The starting design was a 115-residue nanobody (VHH) directed against a bacterial TfoX N-terminal domain-containing protein. All structures and outcomes described here were computed, and none was measured.

Target sequence: MPYDEQLARRVRPLMALRRGFSEKKMFGGVAYFLDGNLCVGVSKDSLIVRVGLDAYEAALREPHVTTFGPVKRVMRGWVLVCPGGLEQLGSIRSWVERGVEFVETLPPK

Starting design: QLQLVESGGGLVQAGGSMRLSCAASRNIYIDIMGWHRQAPGKQRELVAKISITKTDYADSVKGRFTISRDNTKNTVYLQMNSLKVEDTAVYYCAAASENEYAVYWGQGTQVTVSS

Residues are numbered sequentially along each chain, not by an antibody scheme. The binder's CDR3 lay along a target helix and the loop after it. Binder A94, A96, V103 and framework W105 gathered around target L17, with A96 and V103 also meeting P13, while binder E98 and Y101 lay against target R10. In CDR1, D31 and I32 rested on target L14. In CDR2, K54 and D56 formed salt bridges with target E104 and R19, respectively, and K49 sat near the like charge of target R18. This design was the first incumbent, the running best against which a mutant was compared.

## A96V

Binder A96, in CDR3, rested against target P13 and L17. The binder bearing A96V was predicted to fall far short of the incumbent. The mutant could not be placed reliably on the target, which suggested that the space occupied by alanine's methyl group was too tight for a branched side chain.

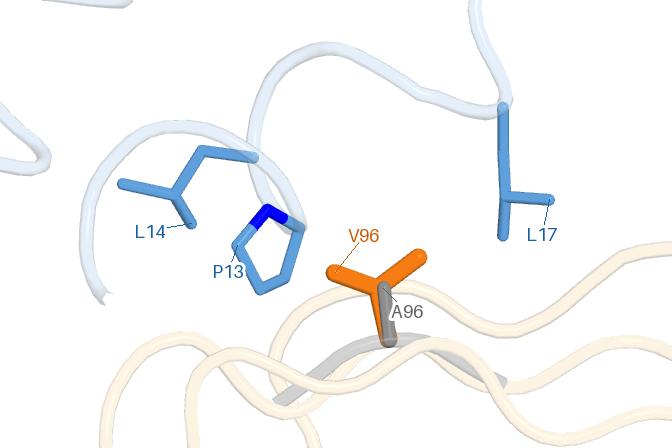
A96V laid onto the earlier pose near target P13, L14 and L17, with the old side chain gray, the new one orange and target residues blue. The close-ups each come from a single predicted structure, whose polar contacts are dashed; the text goes by what most predictions agree on, which may be fewer bonds.

## D31L

Binder D31, in CDR1, contacted target L14 and formed a salt bridge with R93. The modelled interaction suffered greatly with leucine in its place. No dependable binding arrangement emerged. Although leucine might suit the nonpolar L14, it cannot pair with arginine, and losing that attraction was probably costly.

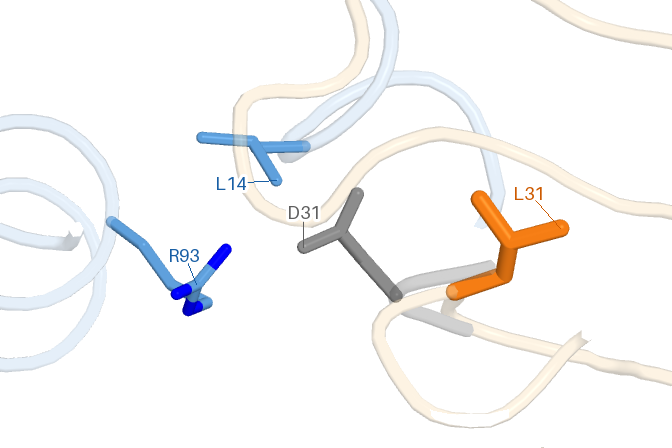
D31L superimposed on the earlier pose, with target L14 and R93.

## A102F

Binder A102, in CDR3, only grazed target P13. Incorporating A102F was predicted to reduce affinity sharply. The mutant's position on the target was uncertain. A light contact need not mean spare room, and the large ring may have crowded the helix or disturbed the CDR3 loop.

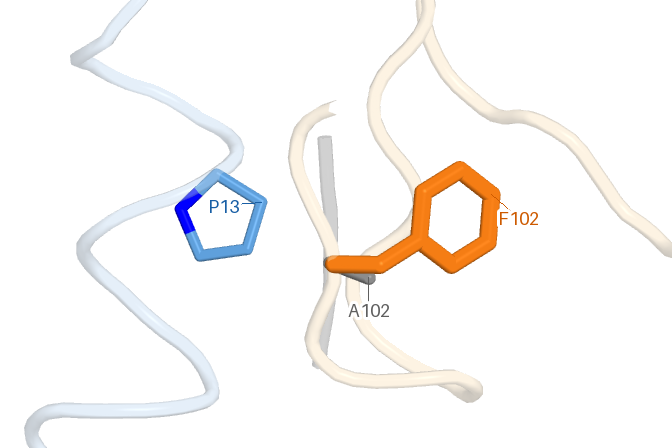
A102F beside target P13.

## S51T

Binder S51, in CDR2, had no consistent contact with the target. The binder bearing S51T outperformed the incumbent in the predictions, and the replacement was carried forward. T51 brushed target R18 and E97. Its extra methyl group may have filled a little space or steadied the loop, but such faint contacts did not fully explain the gain.

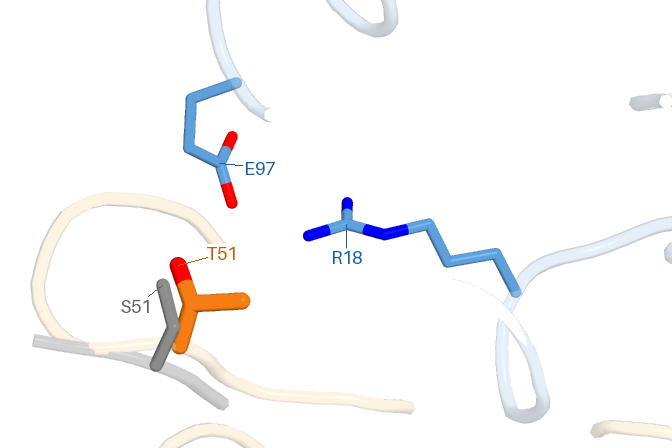
S51T with target R18 and E97.

## Y29F

Binder Y29, in CDR1, lay against target R93. The computed interaction benefited from phenylalanine here, making S51T/Y29F the incumbent. F29 kept the same contact, so the contacts alone gave no explanation. Possibly the ring supplied the useful packing, while the hydroxyl carried a cost when partly shielded from water.

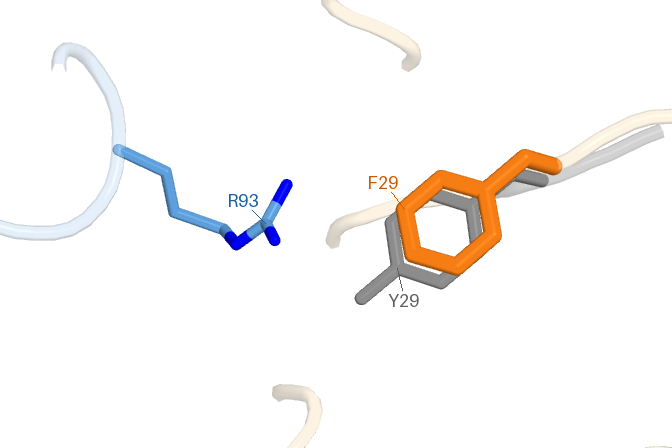
Y29F next to target R93.

## D31Y

This replacement put tyrosine at binder D31, which touched target L14 and paired with R93. Incorporating it was expected to weaken binding severely. The mutant had no reliable placement. Tyrosine can form hydrogen bonds but, like leucine, is neutral and larger than aspartate, pointing to a need for charge, compactness or both.

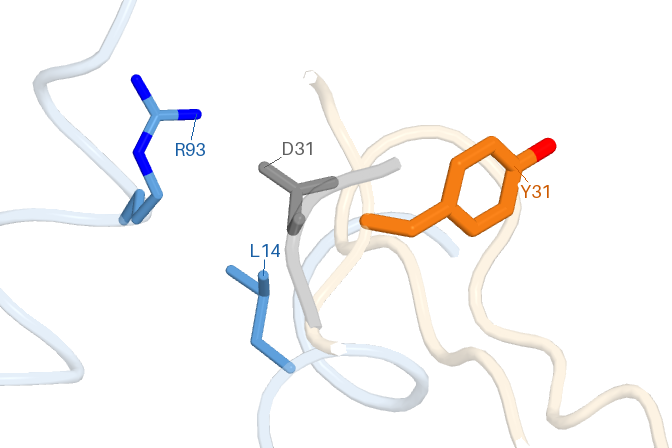
D31Y overlaid on the earlier pose, with target L14 and R93.

## Y101T

Binder Y101, in CDR3, hydrogen-bonded to target Q6 and lay along R9 and R10. The binder bearing Y101T was predicted to underperform the incumbent. T101 still touched both arginines but lost the hydrogen bond, probably because its hydroxyl sat too close to the backbone to reach Q6.

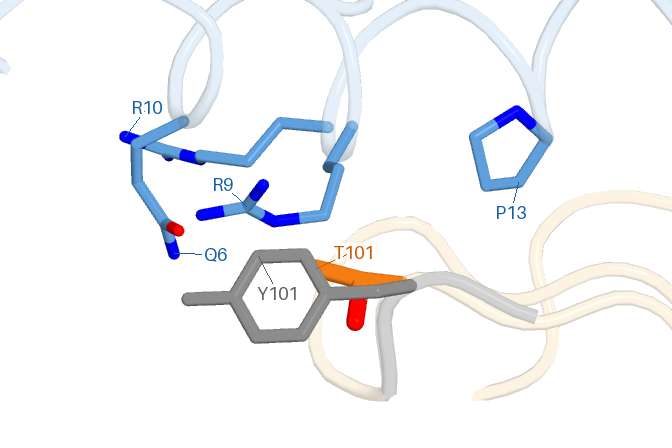
Y101T with target Q6, R9, R10 and P13.

## A95V

Binder A95, in CDR3, made only marginal contact with target L17. The predicted interaction between the target and the A95V mutant suffered heavily. No trustworthy arrangement was obtained, and the small original contact did not account for the loss. Valine's branching may have distorted the base of CDR3, where the neighboring alanines met the target.

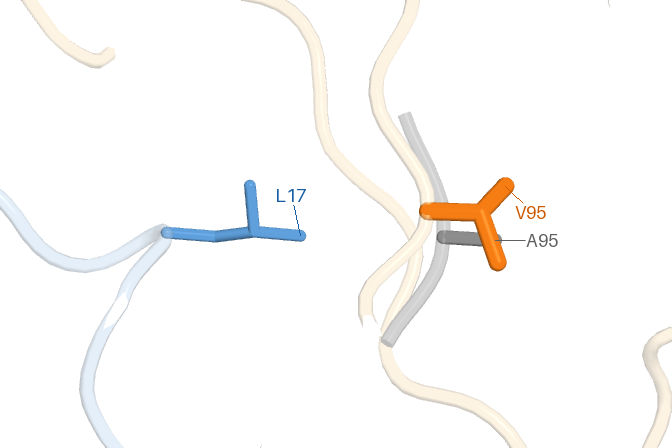
A95V near target L17.

## I32M

Binder I32, in CDR1, sat against target L14. Incorporating I32M was predicted to reduce affinity. M32 contacted target L17 and R18 instead of L14. The longer, more flexible side chain apparently traded a snug hydrophobic fit for contacts of less value.

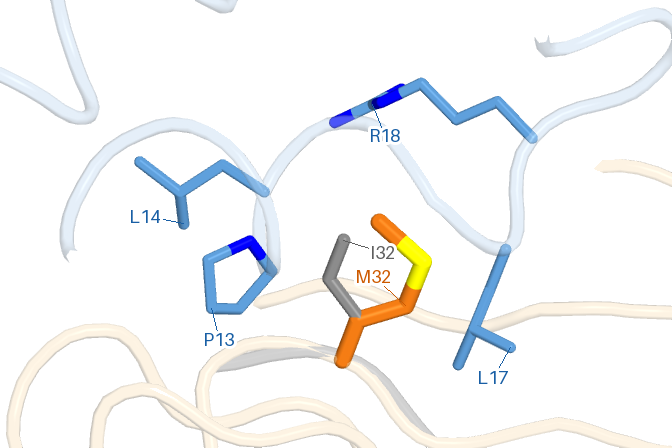
I32M among target P13, L14, L17 and R18.

## Y101E

Glutamate replaced binder Y101, the hydrogen-bond partner of target Q6 and neighbor of R9 and R10. The modelled interaction benefited, and S51T/Y29F/Y101E became the incumbent. Binder E101 preserved all those contacts and added a salt bridge with target R9. Unlike threonine, glutamate seemed long enough to reach Q6, and its negative charge complemented the arginine-rich helix.

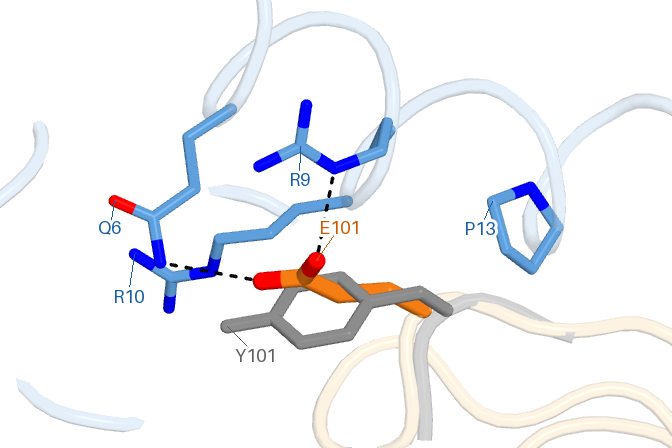
Y101E alongside target Q6, R9, R10 and P13.

## V103E

Binder V103, in CDR3, covered target P13 and L17. The binder bearing V103E was predicted to perform far worse than the incumbent. The binder shifted on the target, and E103 formed a salt bridge with target R12 and touched P13 and A16, leaving L17. The new charge pair apparently could not make up for the lost hydrophobic contact and the displacement.

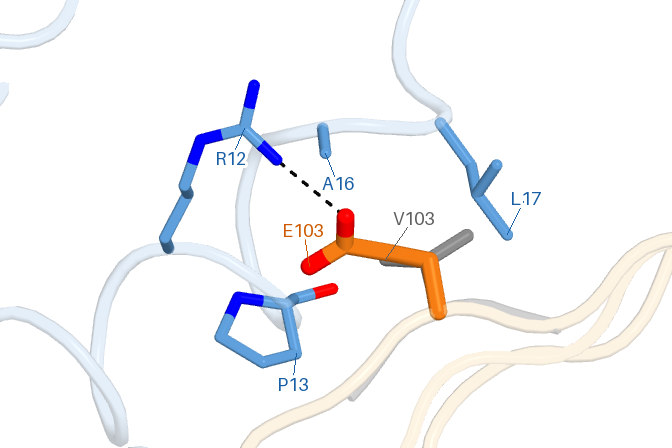
V103E with target R12, P13, A16 and L17.

## E101S

Binder E101 hydrogen-bonded to target Q6, contacted R9 and R10, and formed a salt bridge with R9. Incorporating E101S was expected to lower affinity. S101 retained only a packing contact with R9. As with threonine, a short hydroxyl-bearing side chain seemed unable to span the distance to Q6, and it offered no charge.

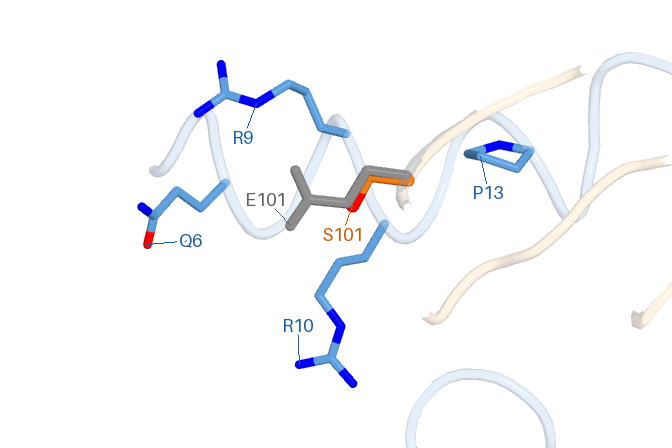
Binder E101S near target Q6, R9, R10 and P13.

## D31L on S51T/Y29F/Y101E

Leucine again replaced binder D31, which still contacted target L14 and paired with R93. The computed interaction suffered greatly, and the mutant could not be positioned with any certainty. The replacements accumulated elsewhere had evidently not made the aspartate dispensable.

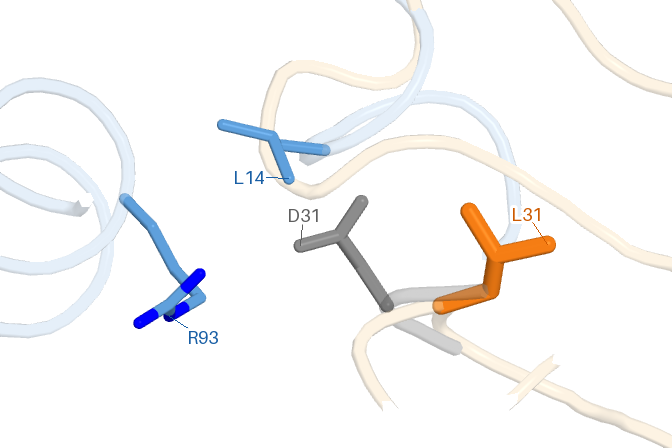
D31L laid onto the earlier design's pose beside target L14 and R93.

## Y57D

Binder Y57, in CDR2, formed a backbone hydrogen bond with target R19. The binder bearing Y57D was predicted to perform much like the incumbent, and the replacement was not retained. D57 made the same bond. A contact through the main chain plausibly explained why two such different side chains were interchangeable.

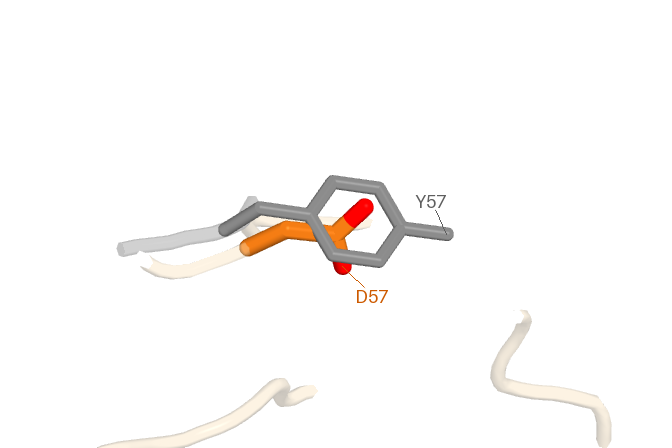
Y57D, with no target residue near enough to be drawn.

## V103K

Lysine replaced binder V103, which rested on target P13 and L17. Incorporating V103K was predicted to cut affinity steeply. No well-defined complex resulted. Repulsion from target R12 may have contributed, but since glutamate also fared badly, the simpler inference was that this site preferred a compact nonpolar residue to a long charged one.

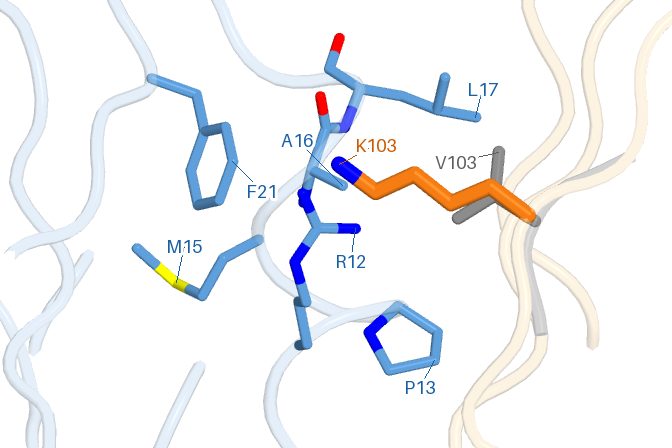
V103K superimposed on the earlier pose, with target residues including R12, P13, A16 and L17.

## D31Y on S51T/Y29F/Y101E

Tyrosine was again placed at binder D31, the neighbor of target L14 and salt-bridge partner of R93. The mutant fell far below the incumbent in the predictions. Its placement was unresolved, as in the earlier background, consistent with a requirement for a small acidic residue facing R93.

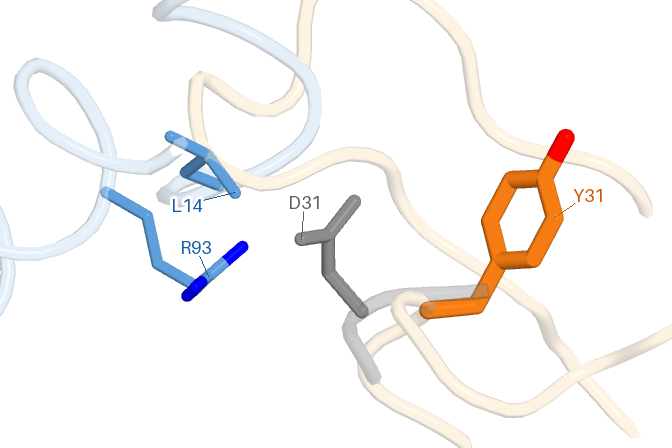
D31Y laid onto the earlier design's pose near target L14 and R93.

## E98Q

Binder E98, in CDR3, nestled among target R10, L14 and I92 and formed a salt bridge with R10. The predicted interaction between the target and the E98Q mutant suffered severely. New contacts could not be assigned reliably. Because glutamine nearly matches glutamate in size and shape, the loss pointed to the negative charge as the important feature.

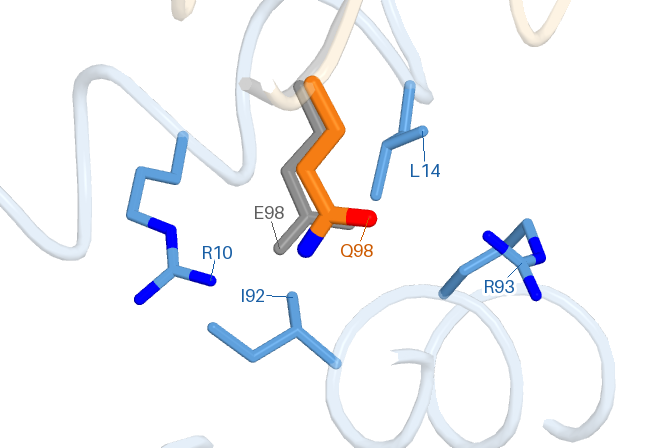
E98Q overlaid on the earlier pose, with target R10, L14, I92 and R93.

## A96L

Leucine replaced binder A96, whose methyl group met target P13 and L17. Incorporating A96L was expected to reduce affinity greatly. The mutant found no dependable position on the target. Together with the valine result, this suggested that extra bulk held the surfaces apart even when the side chain was suitably hydrophobic.

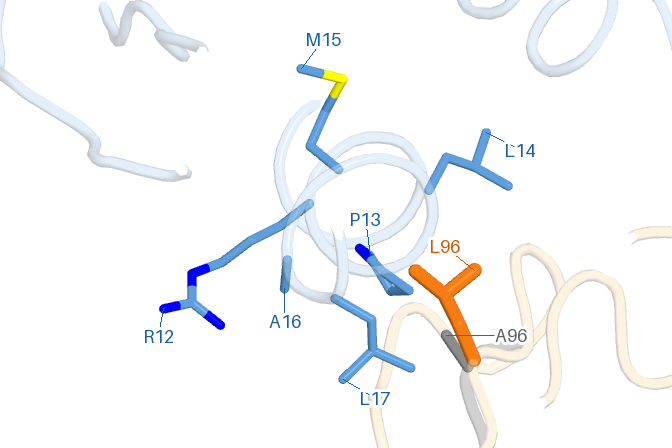
A96L laid onto the earlier pose, with target residues R12 through L17.

## E98R

Arginine reversed the charge of binder E98, which paired with target R10 and also touched L14 and I92. The binder bearing E98R was predicted to underperform the incumbent by a wide margin. No reliable complex emerged. Like glutamine, arginine could not supply the salt bridge, and it probably added repulsion from target R10 and R93.

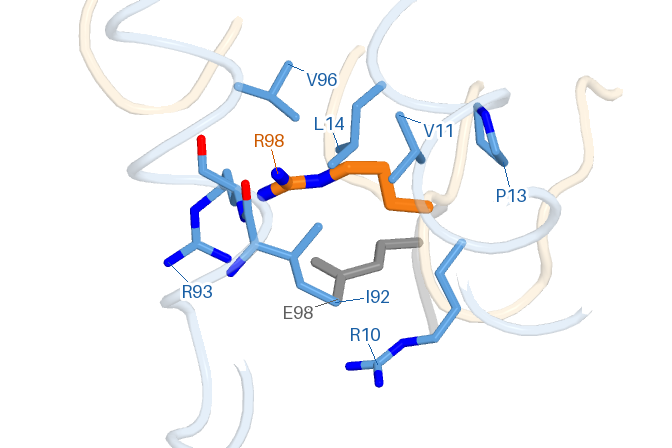
E98R superimposed on the earlier pose, with target residues including R10, L14, I92 and R93.

## The final design

The best design of the series was Y29F/S51T/Y101E. It was predicted to be far better than the starting design, and its interface was modelled with confidence.

Final sequence: QLQLVESGGGLVQAGGSMRLSCAASRNIFIDIMGWHRQAPGKQRELVAKITITKTDYADSVKGRFTISRDNTKNTVYLQMNSLKVEDTAVYYCAAASENEEAVYWGQGTQVTVSS

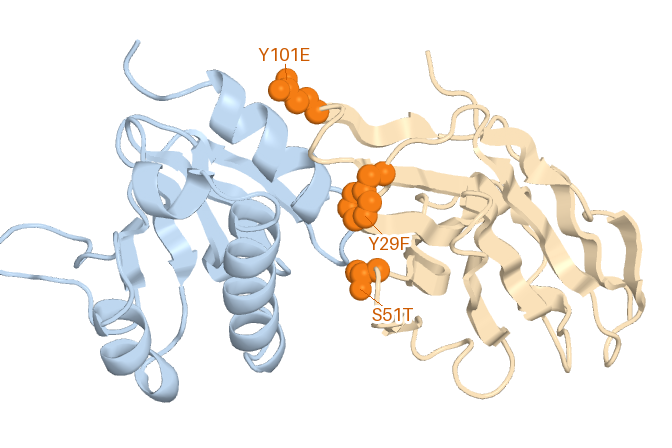
The final complex, with the target pale blue, the binder pale orange and the side chains at Y29F, S51T and Y101E as orange spheres.

Overall, the predictions favored a close-fitting nonpolar center flanked by acidic residues facing the target's arginines. Target P13, L14 and L17 formed that center, covered by binder I32, A94, A96, V103 and W105. Among the residues compared, the binder did best with alanine at 95, 96 and 102, isoleucine at 32 and valine at 103.

Around the center, the models favored binder D31 opposite target R93, binder E98 opposite target R10, and a glutamate at binder 101 that reached both target Q6 and R9. Phenylalanine at binder 29 and threonine at 51 each helped for less evident reasons, while position 57 accepted either tyrosine or aspartate. In the final complex, binder K54 paired with target E101 and binder D56 with target R19, although neither position was varied.

The predictions argued against enlarging the CDR3 alanines at 95, 96 and 102, removing the negative charge at binder 31 or 98, shortening binder 101 to serine or threonine, and placing a charge at binder 103, even one that gained a salt bridge.